Client: The target is an acylphosphatase from Vampirovibrio, with this sequence: MSSKNATDMLVAKRIIVSGKVQGVGFRYGLAEVARGLHIWGWCRNVPDGTVEAFLQGEAGRMAQVLEWIRQGPPGARVQQVRIEDQAVLEPMLEETIQVFEIRR

The starting design is a 91-residue minibinder: DEDLTDDEKDKKAHKRNRKIMKVIRRVFKKHEPEMVAVKKEDQRELYEKMKADALEELAKLGVGVDEFFERFSKSLFKKVQAAIAAAKAAQ

Co-folded model of the target and the binder:
Amino acid sequence: MSSKNATDMLVAKRIIVSGKVQGVGFRYGLAEVARGLHIWGWCRNVPDGTVEAFLQGEAGRMAQVLEWIRQGPPGARVQQVRIEDQAVLEPMLEETIQVFEIRR
Amino acid sequence: DEDLTDDEKDKKAHKRNRKIMKVIRRVFKKHEPEMVAVKKEDQRELYEKMKADALEELAKLGVGVDEFFERFSKSLFKKVQAAIAAAKAAQ
């Protein structure tokens, strides 16, 4: 963490995870980890076999979620994690609770 | 059997994964004194002991984990090594 004012520095990432990552509990595991670290966003299974995610939250906690993603849950085989920085979305717009959602 | 939706398959797999991880955490806690004391040349032996303990616990719970655990075991070894390093640094 490199923020000077000691407040959370928010970052946002778009993630594509390749490998044996569908049908192995990846989306539910990611949701559990993200919610526990106060990272919000969404993930979904993509028809090409990958898992796509958008994550937003504090940079240090984001690093922990990304480390989990590289490993995956038991039964997963993560082959590649592609990460793209994204513009931070205002977390309080139209939401009363910051949540992580599993999408179709 | 019936075809499950993608969400149902993932949720079912997630519940099984949670059982596996809970057992692994319990085994780590049980063997923490050994991890503090273990010498580098004995770390693999300690890992094999902990792995066997975890498999025995999972079998008692009726969780079929052979395929998943085999793929997970490399990651588990790295976690044991990290836990050993952390335990020794706290001394």

How does it sit on the target?

Consultant: The binder's first helix lies along the target's Gly23 to Glu32 and reaches Pro74, while its third helix meets target Gln71 and Pro74. All structures and outcomes here are computed, by comparing predicted interfaces, rather than measured.

Client: I'm deciding whether to order R18D. Is it predicted to bind better or worse than the starting design?

Consultant: Worse, by prediction. Binder Arg18 forms a salt bridge with target Glu32. Aspartate puts two negative charges together there, which probably outweighs the contacts gained elsewhere.

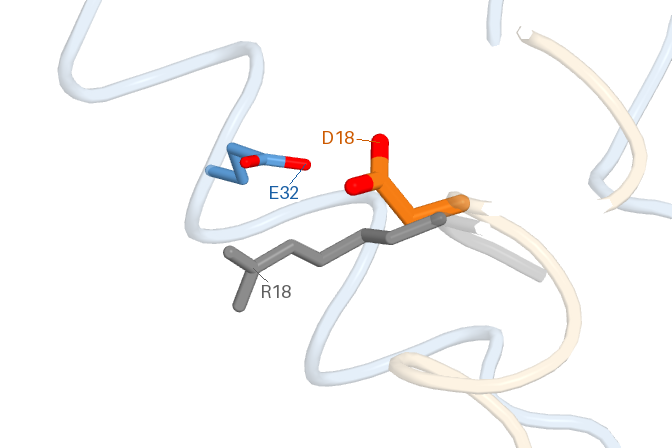
R18D beside target Glu32, with the old side chain gray, the new one orange and target residues blue. These views use one predicted model apiece and draw its polar contacts as dashes; a bond that most other predictions lack is treated as absent in the text.

Client: Would you expect D10E/F72Y to bind less well than the running best?

Consultant: Yes, it is predicted to bind less well. Binder Asp10 hydrogen-bonds to the target backbone at Gly23, Val24 and Gly25. The longer glutamate keeps the salt bridge to target Arg27 but shifts its backbone bonds to Phe26 and Arg27. Binder Tyr72 also loses the phenylalanine's packing on target Pro74. Either mutation could be responsible.

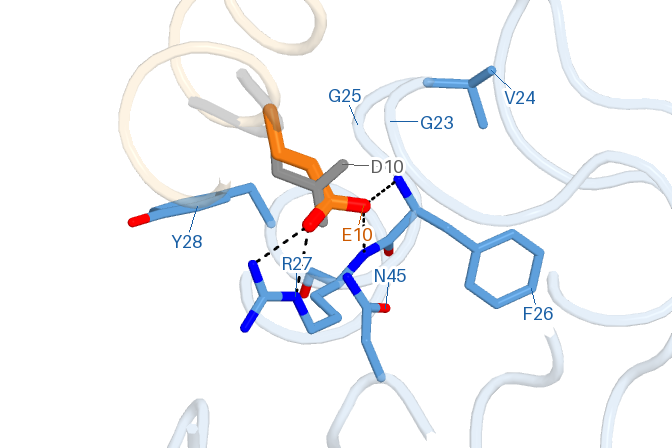
D10E beside target Gly23 to Tyr28.

Client: Is D6P positive, negative or null for predicted affinity?

Consultant: Strongly negative, by prediction. Binder Asp6 makes a backbone hydrogen bond to target Arg27. Proline restricts the backbone and may disturb this end of the helix, but the mutant has no reliable modelled placement to confirm that.

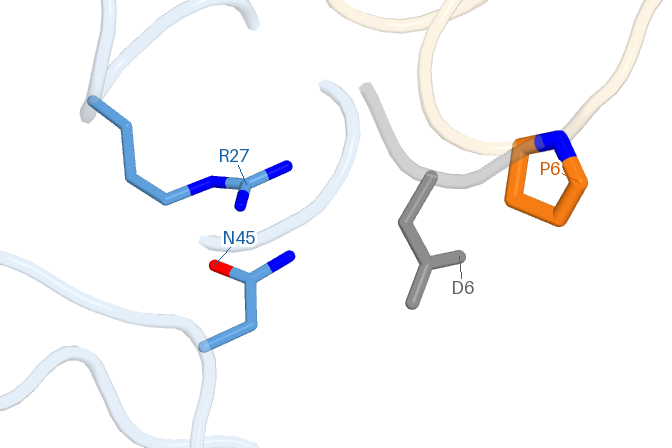
D6P laid onto the earlier pose, near target Arg27 and Asn45.

Client: Evaluate H14N: better binder, worse or equivalent?

Consultant: A far worse binder, as computed. Binder His14 rests against target Tyr28 and Glu32, and the smaller asparagine probably cannot replace its ring. How this mutant would dock is uncertain.

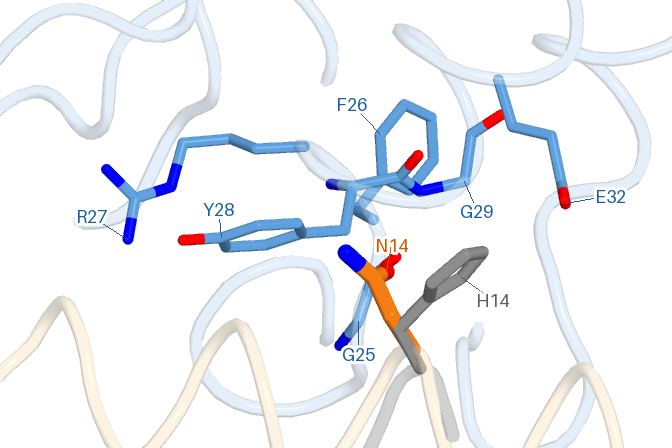
H14N laid onto the earlier pose, near target Tyr28 and Glu32.

Client: Does N17S/S75T improve predicted binding, or is it a liability?

Consultant: It's a predicted liability. Binder residue 17 still touches target Pro74 but loses its hydrogen bond to the Val24 backbone. Binder Thr75 only grazes target Gln71, where serine made a hydrogen bond. This pair alone cannot show which loss matters.

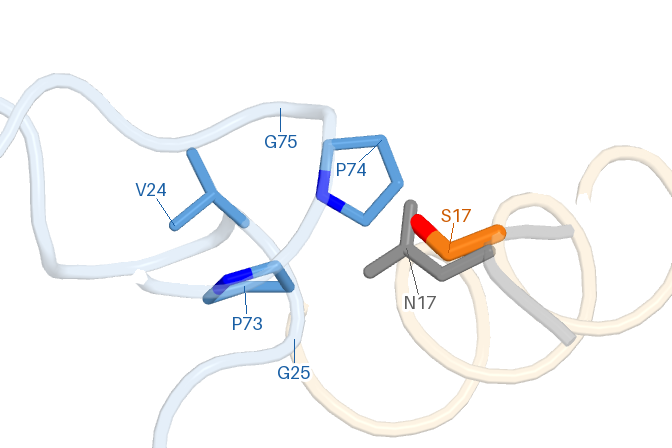
N17S near target Val24 and Pro74.

Client: If I order E67Y, is it expected to bind better or worse?

Consultant: Neither; it's predicted to be about the same. Binder Glu67, in a loop, pairs with target Lys20, whereas tyrosine finds no lasting contact. That salt bridge seems dispensable, and the starting design remains the running best.

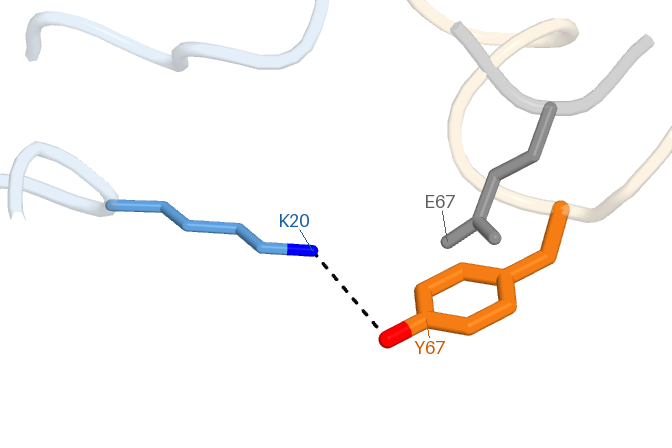
E67Y near target Lys20.

Client: Is D10Y/N17V predicted to bind less well than the running best?

Consultant: Yes, it is predicted to bind far less well, with no dependable docked structure. Both original binder residues hydrogen-bond to the backbone of the target's glycine-rich loop. Tyrosine is bulky and uncharged, and valine's side chain cannot hydrogen-bond, so either could contribute.

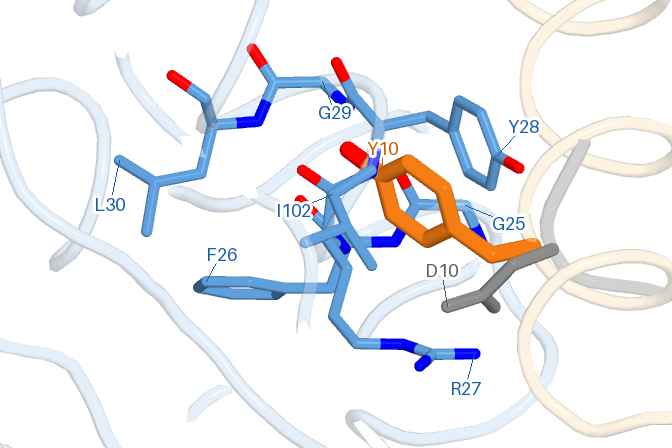
D10Y laid onto the earlier pose, near target Gly25 to Tyr28.

Client: How do you rate F72W/S73L for predicted affinity?

Consultant: Strongly positive in the prediction, and it becomes the running best. Binder Phe72 touched only target Pro74. Tryptophan, with its larger ring and NH donor, covers target Gln71, Pro73 and Pro74, and the residue makes hydrogen bonds with Gln71 and the backbone of Gly72 and Pro73. Binder residue 73 has no stable target contact before or after. That points to tryptophan, though the mutations came together.

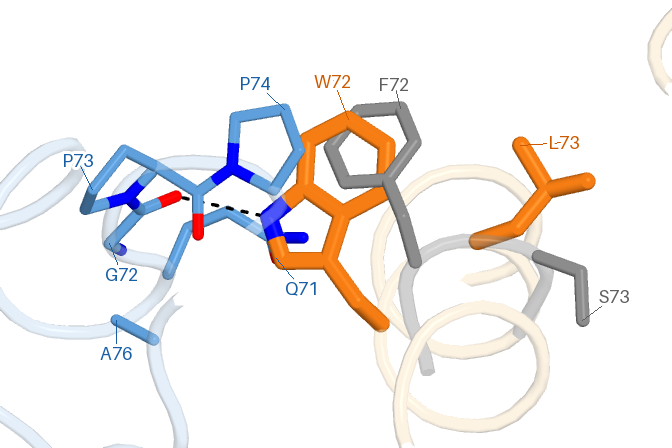
F72W/S73L beside target Gln71 to Pro74.

Client: Is K79H better, worse or equivalent?

Consultant: Equivalent, as modelled. Binder Lys79 forms a salt bridge with the target's Glu67. Histidine substitutes a hydrogen bond and packing, apparently an even trade. Lysine stays.

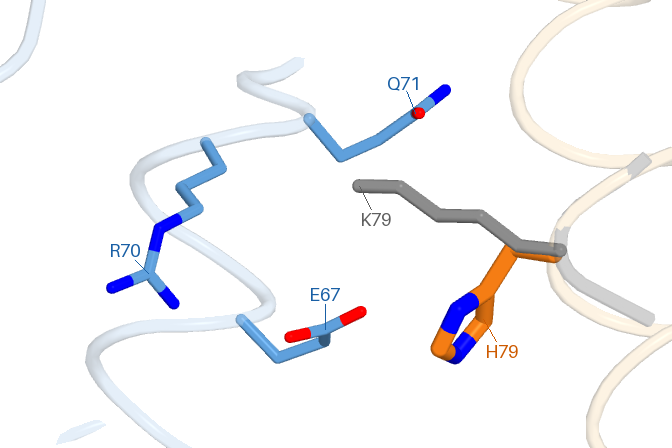
K79H near target Glu67.

Client: Does F68N help predicted binding or hurt it?

Consultant: It improves predicted binding and joins F72W/S73L in the running best. Binder Phe68, in the third helix, lies against target Lys20 and Arg77, while asparagine only brushes Lys20 and Gly75. The contacts don't explain the gain.

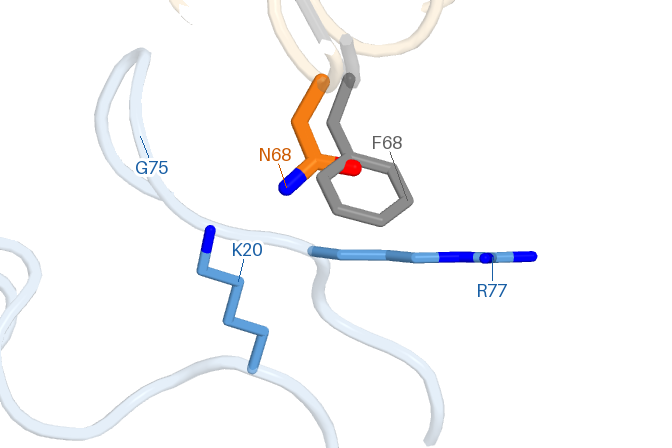
F68N near target Lys20, Gly75 and Arg77.

Client: I'm considering R18H. Better or worse than the running best?

Consultant: Neither; predicted binding holds level, so arginine stays. Binder His18 hydrogen-bonds to target Glu32 in place of the salt bridge. Taken with R18D, this suggests that a hydrogen-bond donor suffices and a negative charge is unwelcome.

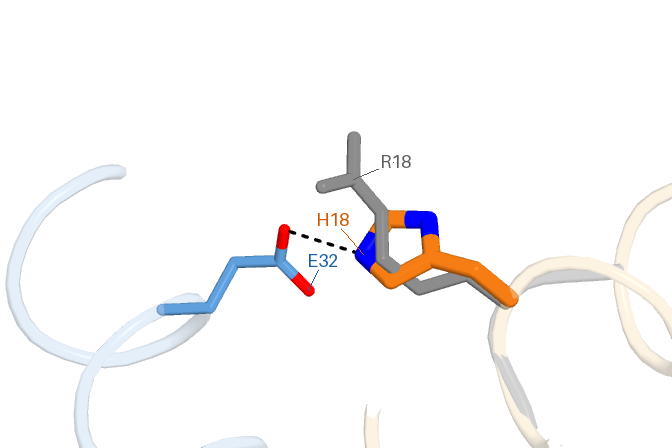
R18H beside target Glu32.

Client: Should I expect L76P to bind less well?

Consultant: Yes, a drop is expected. Binder Leu76 leans on target Gln71, and proline loses that contact. Binder Trp72 also loses hydrogen bonds to target Gln71 and Gly72, and binder Asp66 its salt bridge to target Lys20. Proline probably distorts the third helix.

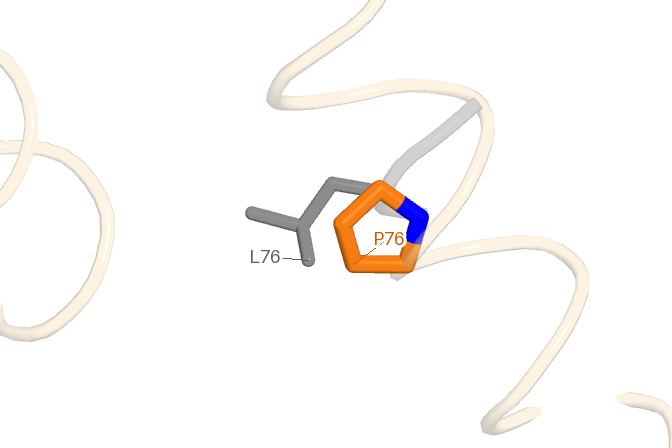
L76P with the old binder laid onto the new pose, and no target residue close enough to draw.

Client: Positive, negative or null for K11L?

Consultant: Null, by prediction, so lysine stays. Both side chains at binder position 11 lie against target Tyr28, suggesting that the hydrocarbon part matters more than the charge.

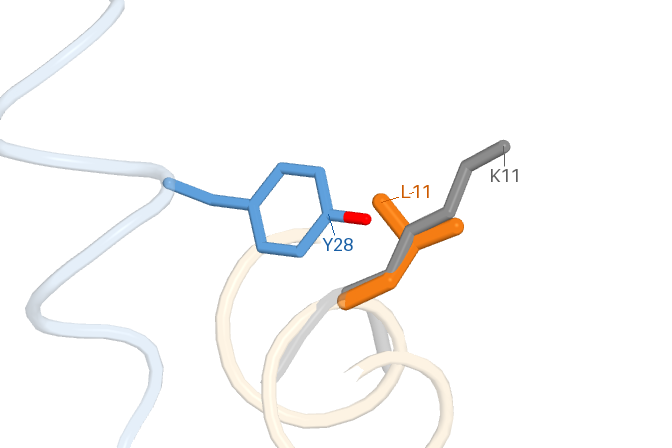
K11L against target Tyr28.

Client: Evaluate W72G against the running best.

Consultant: A far worse binder, as computed. Glycine gives up binder Trp72's packing and hydrogen bonds along target Gln71 to Pro74, and binder Ser75 loses its bond to Gln71. Since Leu73 is still present, this supports the tryptophan's importance, although glycine may also loosen the helix.

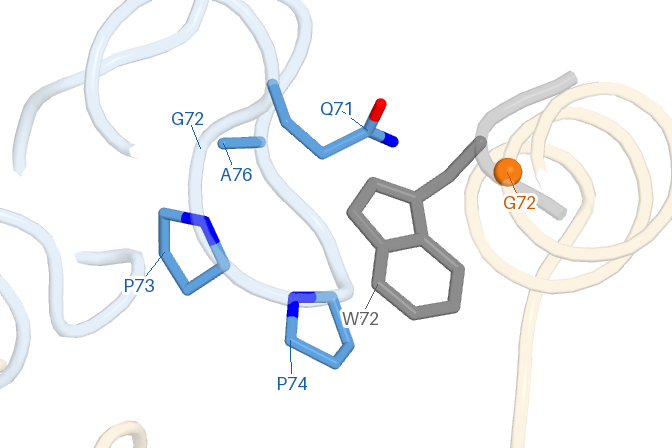
W72G beside target Gln71 to Pro74.

Client: Is N17S by itself an improvement or a liability?

Consultant: Neither; it's predicted to be neutral, and asparagine stays. Binder Ser17 keeps contact with target Pro74 but loses Pro73 and the Val24 backbone bond. This casts suspicion on S75T in the earlier pair, though the improved third helix might now mask a cost.

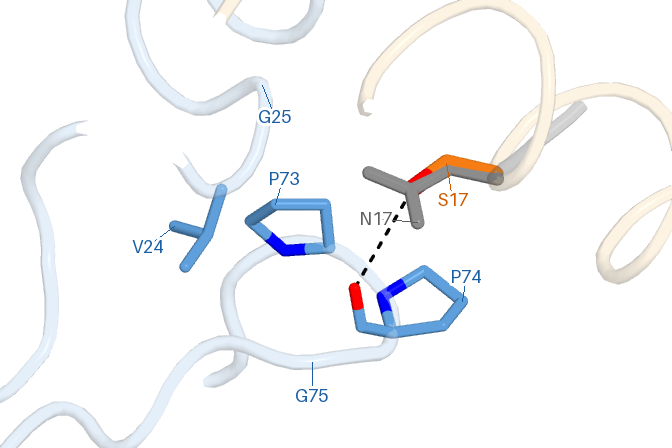
N17S near target Val24, Pro73 and Pro74.

Client: Would ordering W72Q get me better or worse predicted binding?

Consultant: Far worse, by prediction. Binder Gln72 still hydrogen-bonds to target Gln71 and the Pro73 backbone and touches Pro74. However, it loses the packing on Gln71 and Pro73 and the bond to Gly72, and binder Asp66 parts from target Lys20. Hydrogen bonds apparently cannot replace the broad ring.

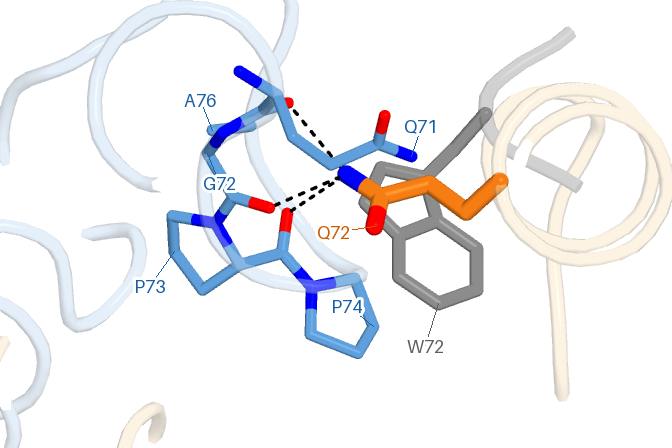
W72Q beside target Gln71 to Pro74.

Client: Which design comes out best, and what does this target want?

Consultant: F68N/F72W/S73L, which has a confidently modelled interface and is predicted to bind far better than the start.

Its sequence is: DEDLTDDEKDKKAHKRNRKIMKVIRRVFKKHEPEMVAVKKEDQRELYEKMKADALEELAKLGVGVDENFERWLKSLFKKVQAAIAAAKAAQ

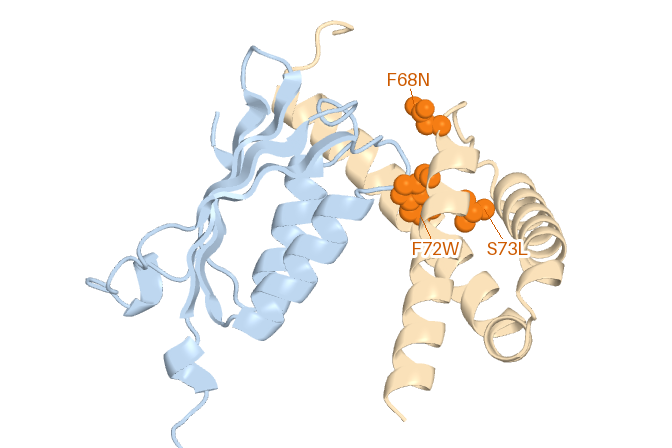
The final complex, with the target pale blue, the binder pale orange and the changed side chains as orange spheres.

Consultant: The predictions favor two anchors. In the binder's third helix, they favor tryptophan at 72, spread over target Gln71 to Pro74, with Ser75 and Leu76 beside Gln71 and asparagine over phenylalanine at 68. In its first helix, they favor His14 against target Tyr28 and Glu32, and probably the short, acidic Asp10 at the glycine-rich loop, though that was changed only in pairs.

There is latitude for lysine or leucine at binder position 11, asparagine or serine at 17 in the improved design, and a basic residue or histidine at 18 and 79. The predictions argue against a negative charge facing target Glu32, proline at binder positions 6 or 76, and shrinking the binder's rings at 14 or 72.